An arginine juts from one of the target's helices, flanked by more arginines, a glutamine and a phenylalanine. This charged, partly oily patch belongs to colony stimulating factor 3 (granulocyte) a from Clupeoidei, and the binder is a helical miniprotein of 77 residues. All structures and outcomes here are computed rather than measured, with each mutation's effect inferred from the predicted interface.

Target sequence: MSDSELTGVVEEARSLVTKVLDAIPVVHGSCVTTQGLTLDPSGYSMNLEYMVTLLDIPSAPKLKALAADFTLEMCLYRMAEGLQMYSGLLNVVAGHLTSSQKISDLGADIKDLLSKVQRIQKLSHVSSQSAETDMSSLSSRLTGDYEVQLATHVILGHLRSFAQDVFRSLRNLAQTIS

Starting binder: MEVSLSKKLYLELIDFLKEEIKLFKKEAGEVAAKWWREQFEVLEKFAEEVKKSDEDENFTFKANFLETPIEEFLERR

Predicted starting complex, target first:
Amino acid sequence: MSDSELTGVVEEARSLVTKVLDAIPVVHGSCVTTQGLTLDPSGYSMNLEYMVTLLDIPSAPKLKALAADFTLEMCLYRMAEGLQMYSGLLNVVAGHLTSSQKISDLGADIKDLLSKVQRIQKLSHVSSQSAETDMSSLSSRLTGDYEVQLATHVILGHLRSFAQDVFRSLRNLAQTIS
Amino acid sequence: MEVSLSKKLYLELIDFLKEEIKLFKKEAGEVAAKWWREQFEVLEKFAEEVKKSDEDENFTFKANFLETPIEEFLERR
Repeated sequence: MSDSELTGVVEEARSLVTKVLDAIPVVHGSCVTTQGLTLDPSGYSMNLEYMVTLLDIPSAPKLKALAADFTLEMCLYRMAEGLQMYSGLLNVVAGHLTSSQKISDLGADIKDLLSKVQRIQKLSHVSSQSAETDMSSLSSRLTGDYEVQLATHVILGHLRSFAQDVFRSLRNLAQTIS
Repeated sequence: MEVSLSKKLYLELIDFLKEEIKLFKKEAGEVAAKWWREQFEVLEKFAEEVKKSDEDENFTFKANFLETPIEEFLERR
């Protein structure tokens, strides 16, 4: 029962990650209109990196699936931590965007994914303790339209990379269960 | 993350990443895999310069967007 249920929840989580990854370019296109802010890696610049540093947007946790001391509990905790962080960050920028429906829908998908990860933690008998996340300090740095556009761009790019790591980590978990 | 590899290891990394991206595309679809494929294409394009170099050169690149599969490759080497 629990092994079959765990496998099912893991596959549901992987499907939600795919939904998130599919949505990110669409959400980006609806919210980020500033010329030169593309999800394309060839557009990366040092001037952009300096501006990103000033916004002080946190980086996603590393899931550490390759570390010598890797543990399932640590990986799942970091997944949940990152999802909570991105849920908070998306909520902050949604409050500053003129058109925020798609970013709010993405935030809802992130919360659904977090619920699946927490279910996996429970079924795996590991801690599902929620860390409180308060991303409201970012709001004070979003002082103009450019800062909002840049923050949204950075958050979506970081979320995309994090979601890819989550997907691969859940694949490894699925293989370990079977 | 900044990585420095010999010619041999760089070209082996390219082959490894190509297979990882094929698997990711199969499991998650084309849209989800596009980000990795675009980042990989940058490294693959540079591989043509690497093939022309001497065996004693090392190649440094940033792996900010493919960190996890590159770390996995390095662990196995």

That central arginine is the target's R168. Each round mutates the binder, building on the best design so far and competing against it.

Round 1 tries L23F+A32R+E71K+E75D. The binder's L23 rests on target R171, while A32 lies against target L21 and hydrogen-bonds through its backbone to Q164. Binder E71 grazes target K62, and E75 has no lasting partner. Predicted affinity falls sharply, and no reliable binding pose emerges. Arginine may be too large for the space alanine fills.

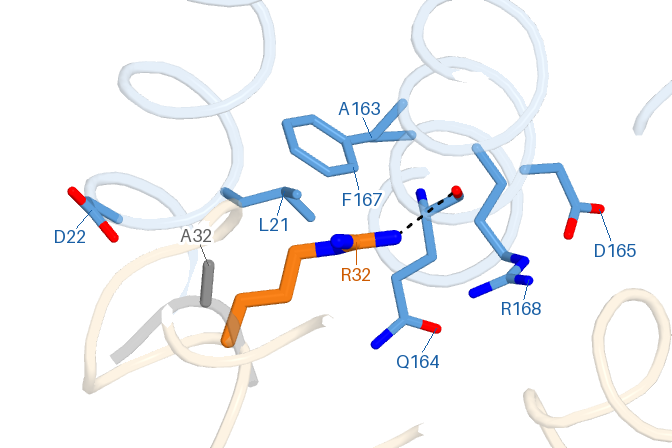
A32R near target L21 and Q164, with the old side chain gray, the new one orange and target residues blue. Only one of the repeated predictions is pictured each time, with dashes for its possible hydrogen bonds; a bond that most other predictions lack is treated as absent in the text.

Round 2, A32Y+E72D+E75D, changes the same alanine and the free E75, along with E72, which touches target L66 and forms a salt bridge with R168. The variant ranks lower, with an uncertain pose. Tyrosine could crowd the helix contact, and aspartate, one methylene shorter than glutamate, could fall short of the arginine.

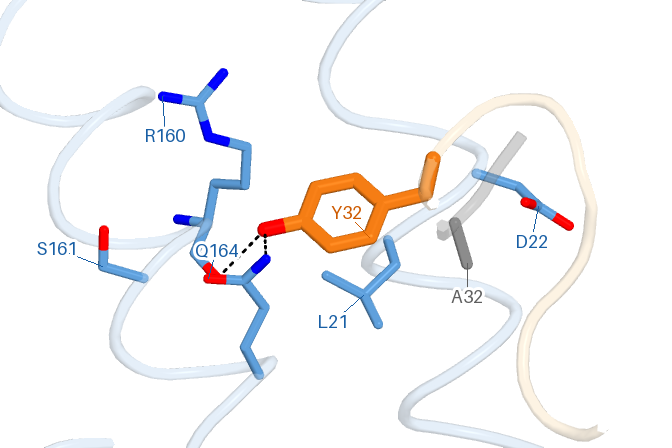
A32Y beside target L21, D22 and Q164.

In round 3, E20Q+E38M+E72D alters the binder's E20, which pairs with target R168 and R171; E38, which sits on target P41 near the like-charged D40; and E72, also paired with R168. The calculation strongly disfavors it and cannot place it confidently. Any relief of repulsion at position 38 is probably outweighed by weaker pairing with the arginines.

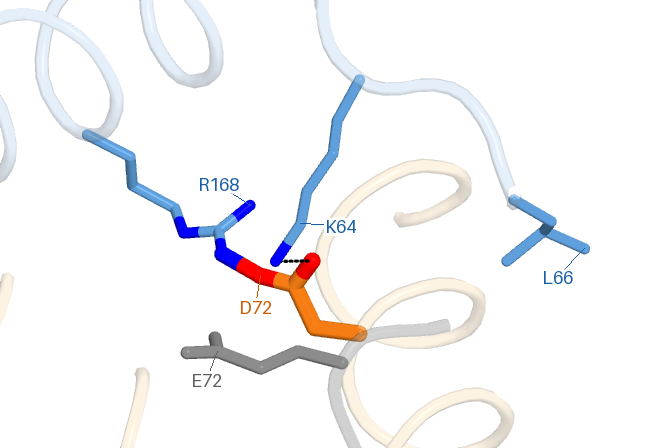
E72D with target K64, L66 and R168.

Round 4 brings E27R+E38K+P69G. Binder E27 bridges target R14 and R171 and leans on F167, E38 lies on target P41, and P69 brushes target R168. This design ranks far lower, without a dependable pose. Putting a positive charge between arginines is a likely cause, and glycine may also loosen the binder's third helix.

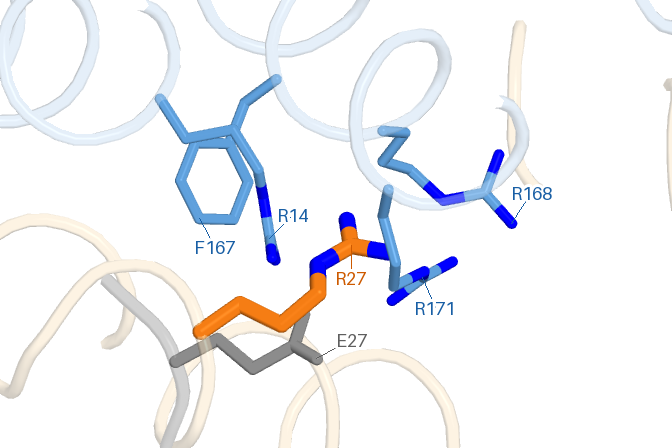
E27R, overlaid on the earlier pose, among target R14, F167 and R171.

E20W+L23Q+A32K+E71M, in round 5, replaces the binder residues that meet target R168 and R171 (E20), R171 (L23), L21 and Q164 (A32) and, faintly, K62 (E71). Predicted affinity drops steeply, and the pose is unresolved. Lost salt bridges and a long side chain at position 32 are both plausible explanations.

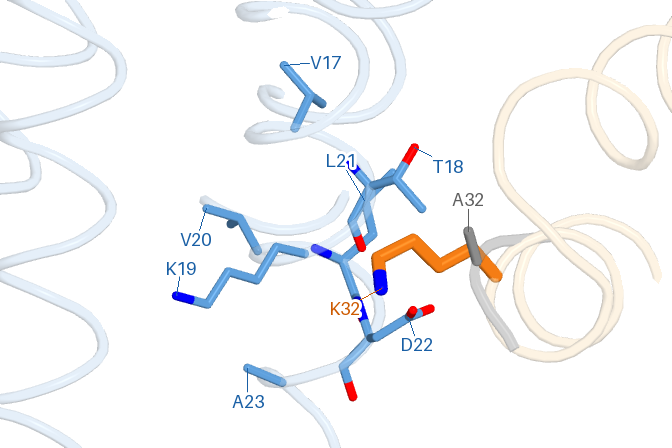
A32K, overlaid on the earlier pose, near target T18, L21 and D22.

Round 6 tests L23K+V31I+W36L. Binder L23 touches target R171, V31 touches target D22, and W36 covers target Q164 and R168, hydrogen-bonding to the former. Predicted affinity rises, and all three mutations carry forward. K23 still lies along R171 despite their like charges, I31 stays on D22, and L36 retains only a packing contact with Q164. Elsewhere, binder F24, W35 and V42 gain contacts with target L21, Y44 and P41, respectively, and binder E38 is no longer close to target D40. Removing a bulky ring may let the helices settle better, though no mutation is tested alone.

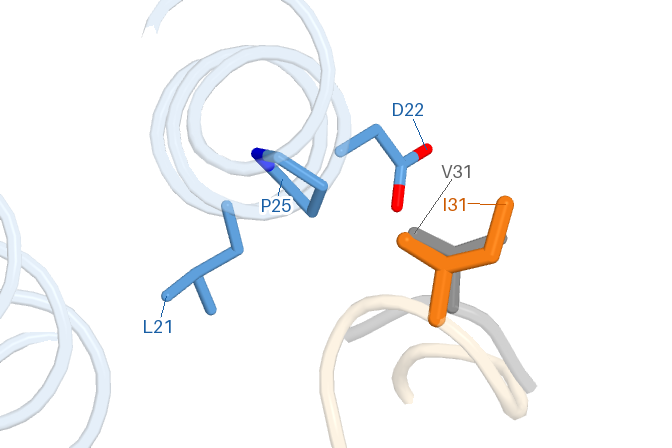
V31I beside target L21, D22 and P25.

Round 7 makes the conservative substitutions K23R+L36I+E72D. Binder K23 lies on target R171, L36 on target Q164, and E72 now pairs with target K64 as well as R168. The set is predicted to diminish binding greatly, leaving no trustworthy pose. Similar chemistry need not mean similar fit: isoleucine branches closer to the backbone than leucine, and aspartate has less reach than glutamate.

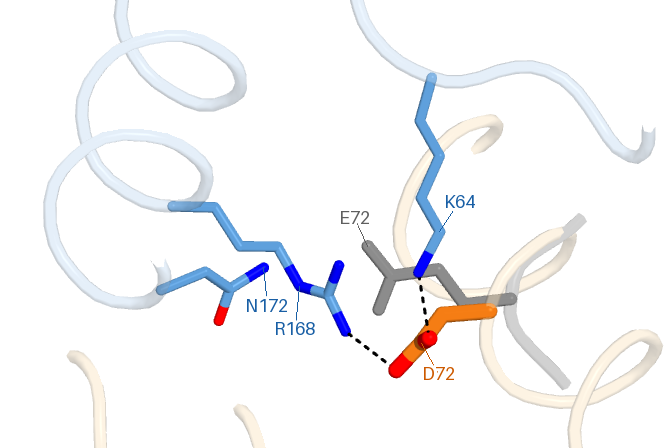
E72D near target K64, R168 and N172.

Round 8 applies I31V+F65L+T68A. Binder I31 meets target D22, the loop residue F65 nestles against target Y44, H158 and S161, and T68 hydrogen-bonds to target D165. The result ranks much lower and cannot be positioned reliably. Valine already served at position 31 in the starting design, so suspicion falls more on losing the aromatic ring or the hydroxyl.

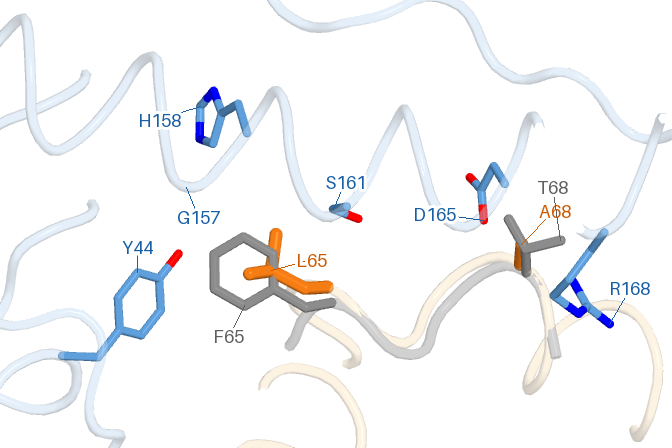
F65L and T68A with target Y44, H158, S161 and D165.

For round 9, the mutations are E27F+A28S+A32D. Binder E27 pairs with target R14 and R171, A28 touches target F167, and A32 touches target L21. They are heavily disfavored by the calculation, which finds no convincing pose. The swap probably mismatches both surfaces, offering an oily ring to arginines and polar groups to hydrophobic residues.

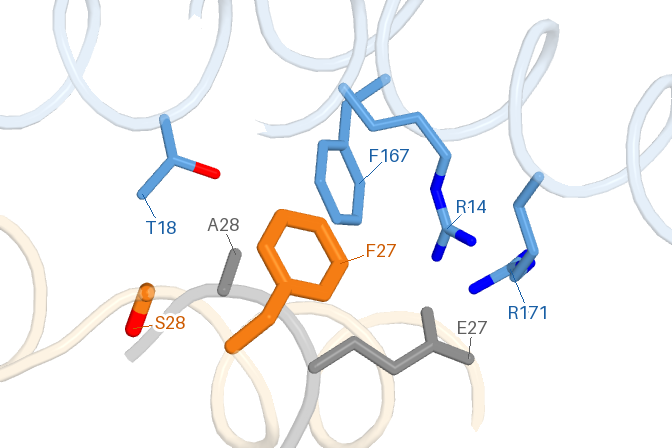
E27F and A28S, overlaid on the earlier pose, by target R14, F167 and R171.

Round 10 introduces K23E+I31T+E75D. Binder K23 rests on target R171 and I31 on target D22, while E75 now pairs with target K64 and touches L66. Predicted affinity falls a long way. E23 only skims R171, T31 remains on D22, and D75 has no lasting partner. An opposite charge near an arginine thus does not guarantee a salt bridge, and the lost packing may matter more.

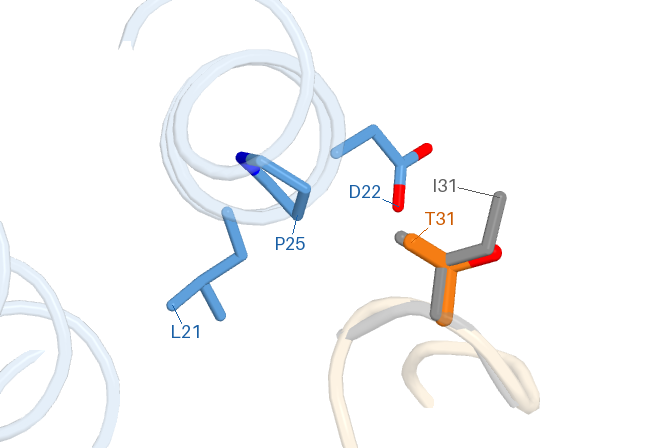
I31T next to target L21, D22 and P25.

Round 11 combines E55S+P69I+E75D. Binder E55 lies in a loop with no stable target contact, P69 grazes target R168, and E75 engages target K64 and L66. The design ranks far lower, with no credible pose. Shortening E75 could cost its salt bridge, but these contacts do not establish the cause.

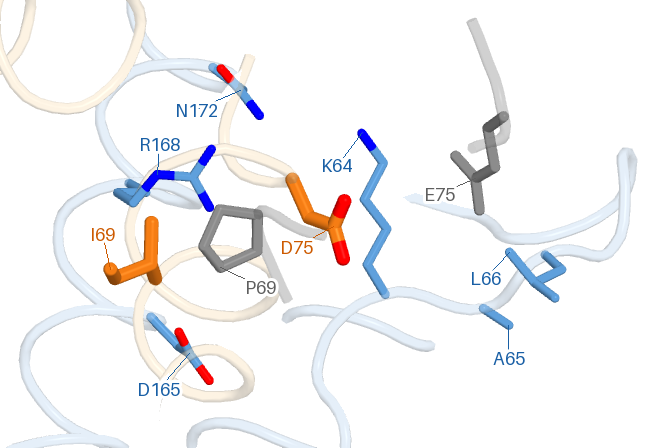
E75D and P69I, overlaid on the earlier pose, near target K64, L66 and R168.

In round 12, K34Q+W35N+E75D changes the unengaged K34; W35, which spreads over target L39, D40, Y44, R160 and Q164; and E75, the partner of target K64 and L66. The combination is predicted to boost binding substantially and becomes the best design so far. N35 lies against target R160 and hydrogen-bonds to Q164, Q34 brushes R160, and D75 makes no steady contact. Binder F65 trades target H158 and S161 for D40 and P41, while binder V42 leaves P41. A small amide may suit this polar spot better than tryptophan. E75D, present in several losing variants, is evidently tolerable in this company.

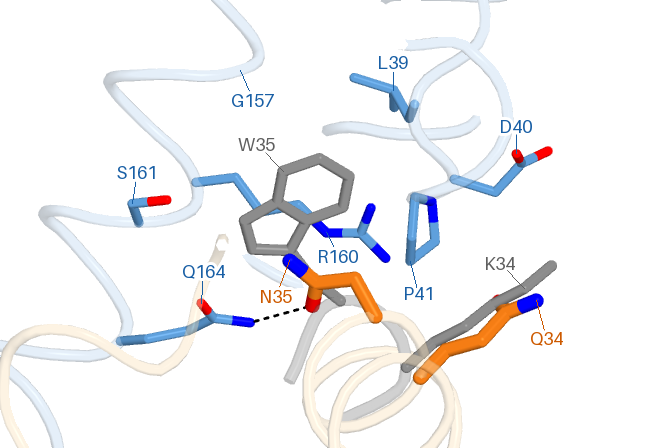
W35N and K34Q among target L39, D40, R160 and Q164.

Round 13 explores Q34F+E38I+E72T. Binder Q34 lightly touches target R160, E38 sits on target P41, and E72 pairs with target R168. Predicted affinity plunges, and the pose becomes uncertain. Threonine cannot keep the salt bridge, and the new hydrophobic groups may be poorly suited to their charged surroundings.

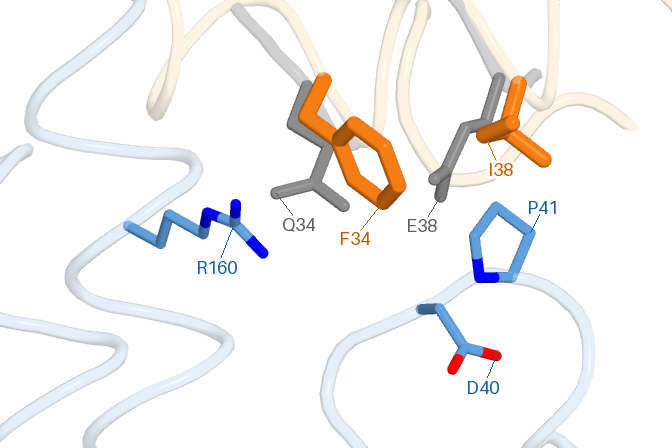
E38I and Q34F, overlaid on the earlier pose, near target D40, P41 and R160.

Round 14 is K25E+E41K+E57D+P69I. Of these binder residues, only P69 steadily contacts the target, at R168. The variant ranks higher, and all four mutations are kept. I69 also rests on R168, and the other three remain unengaged. Binder E20 adds packing against R168, I31 reaches target P25 and D75 meets target L66, while F24 loses target L21. Replacing proline may steady the third helix, but P69I also appeared in round 11, so any benefit appears to depend on context.

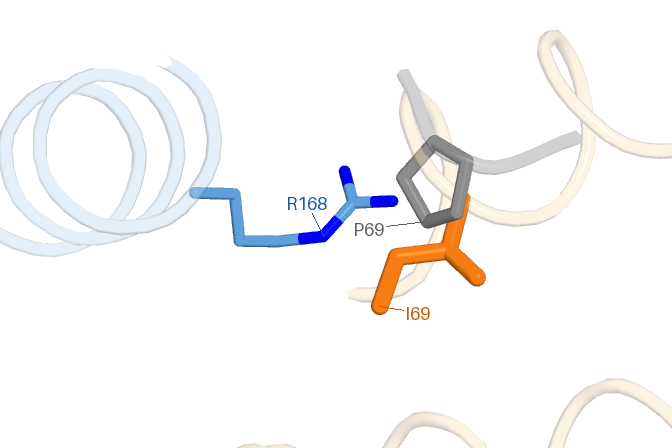
P69I beside target R168.

Round 15 tries E27N+N35S+I69Y+E71Y. Binder E27 bridges target R14 and R171, N35 hydrogen-bonds to target Q164, I69 lies on target R168, and E71 now pairs with target K62. The calculation strongly disfavors the change and yields no firm pose. Neutralizing both glutamates removes their salt bridges, and serine may be too short to reach Q164.

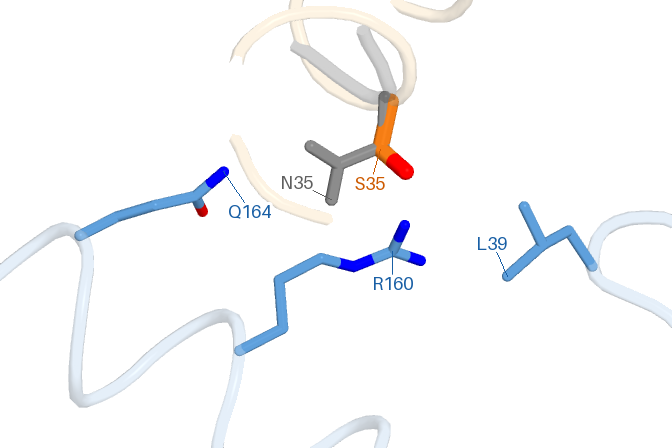
N35S, overlaid on the earlier pose, with target L39, R160 and Q164.

The overall best is the round 14 design, which accumulates the mutations of rounds 6, 12 and 14. It ranks far higher than the start and has a confidently predicted interface.

Final binder: MEVSLSKKLYLELIDFLKEEIKKFEKEAGEIAAQNLREQFKVLEKFAEEVKKSDEDDNFTFKANFLETIIEEFLDRR

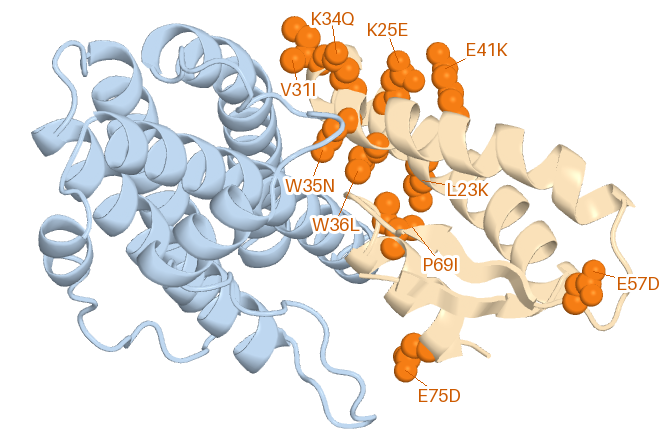
The final complex, with the target pale blue, the binder pale orange and the side chains that differ from the start as orange spheres.

Against this target, the predictions favor glutamates facing the arginines: binder E20 for target R168 and R171, E27 for R14 and R171, and E72 for R168, with E71 pairing with target K62. Beside them, binder F24 and A28 cover target F167, the small A32 fits against target L21, and T68 offers a hydroxyl to target D165. Around target Q164, the preferred design has asparagine at binder position 35 and leucine at 36 in place of tryptophans. It also lays binder K23 along target R171, I31 against target D22 and P25, and I69 on target R168.

Because mutations always came in groups, these preferences are inferences. The calculations most consistently disfavor designs that enlarge binder position 32, remove the negative charge at 20 or 27, or shorten the glutamate at 72.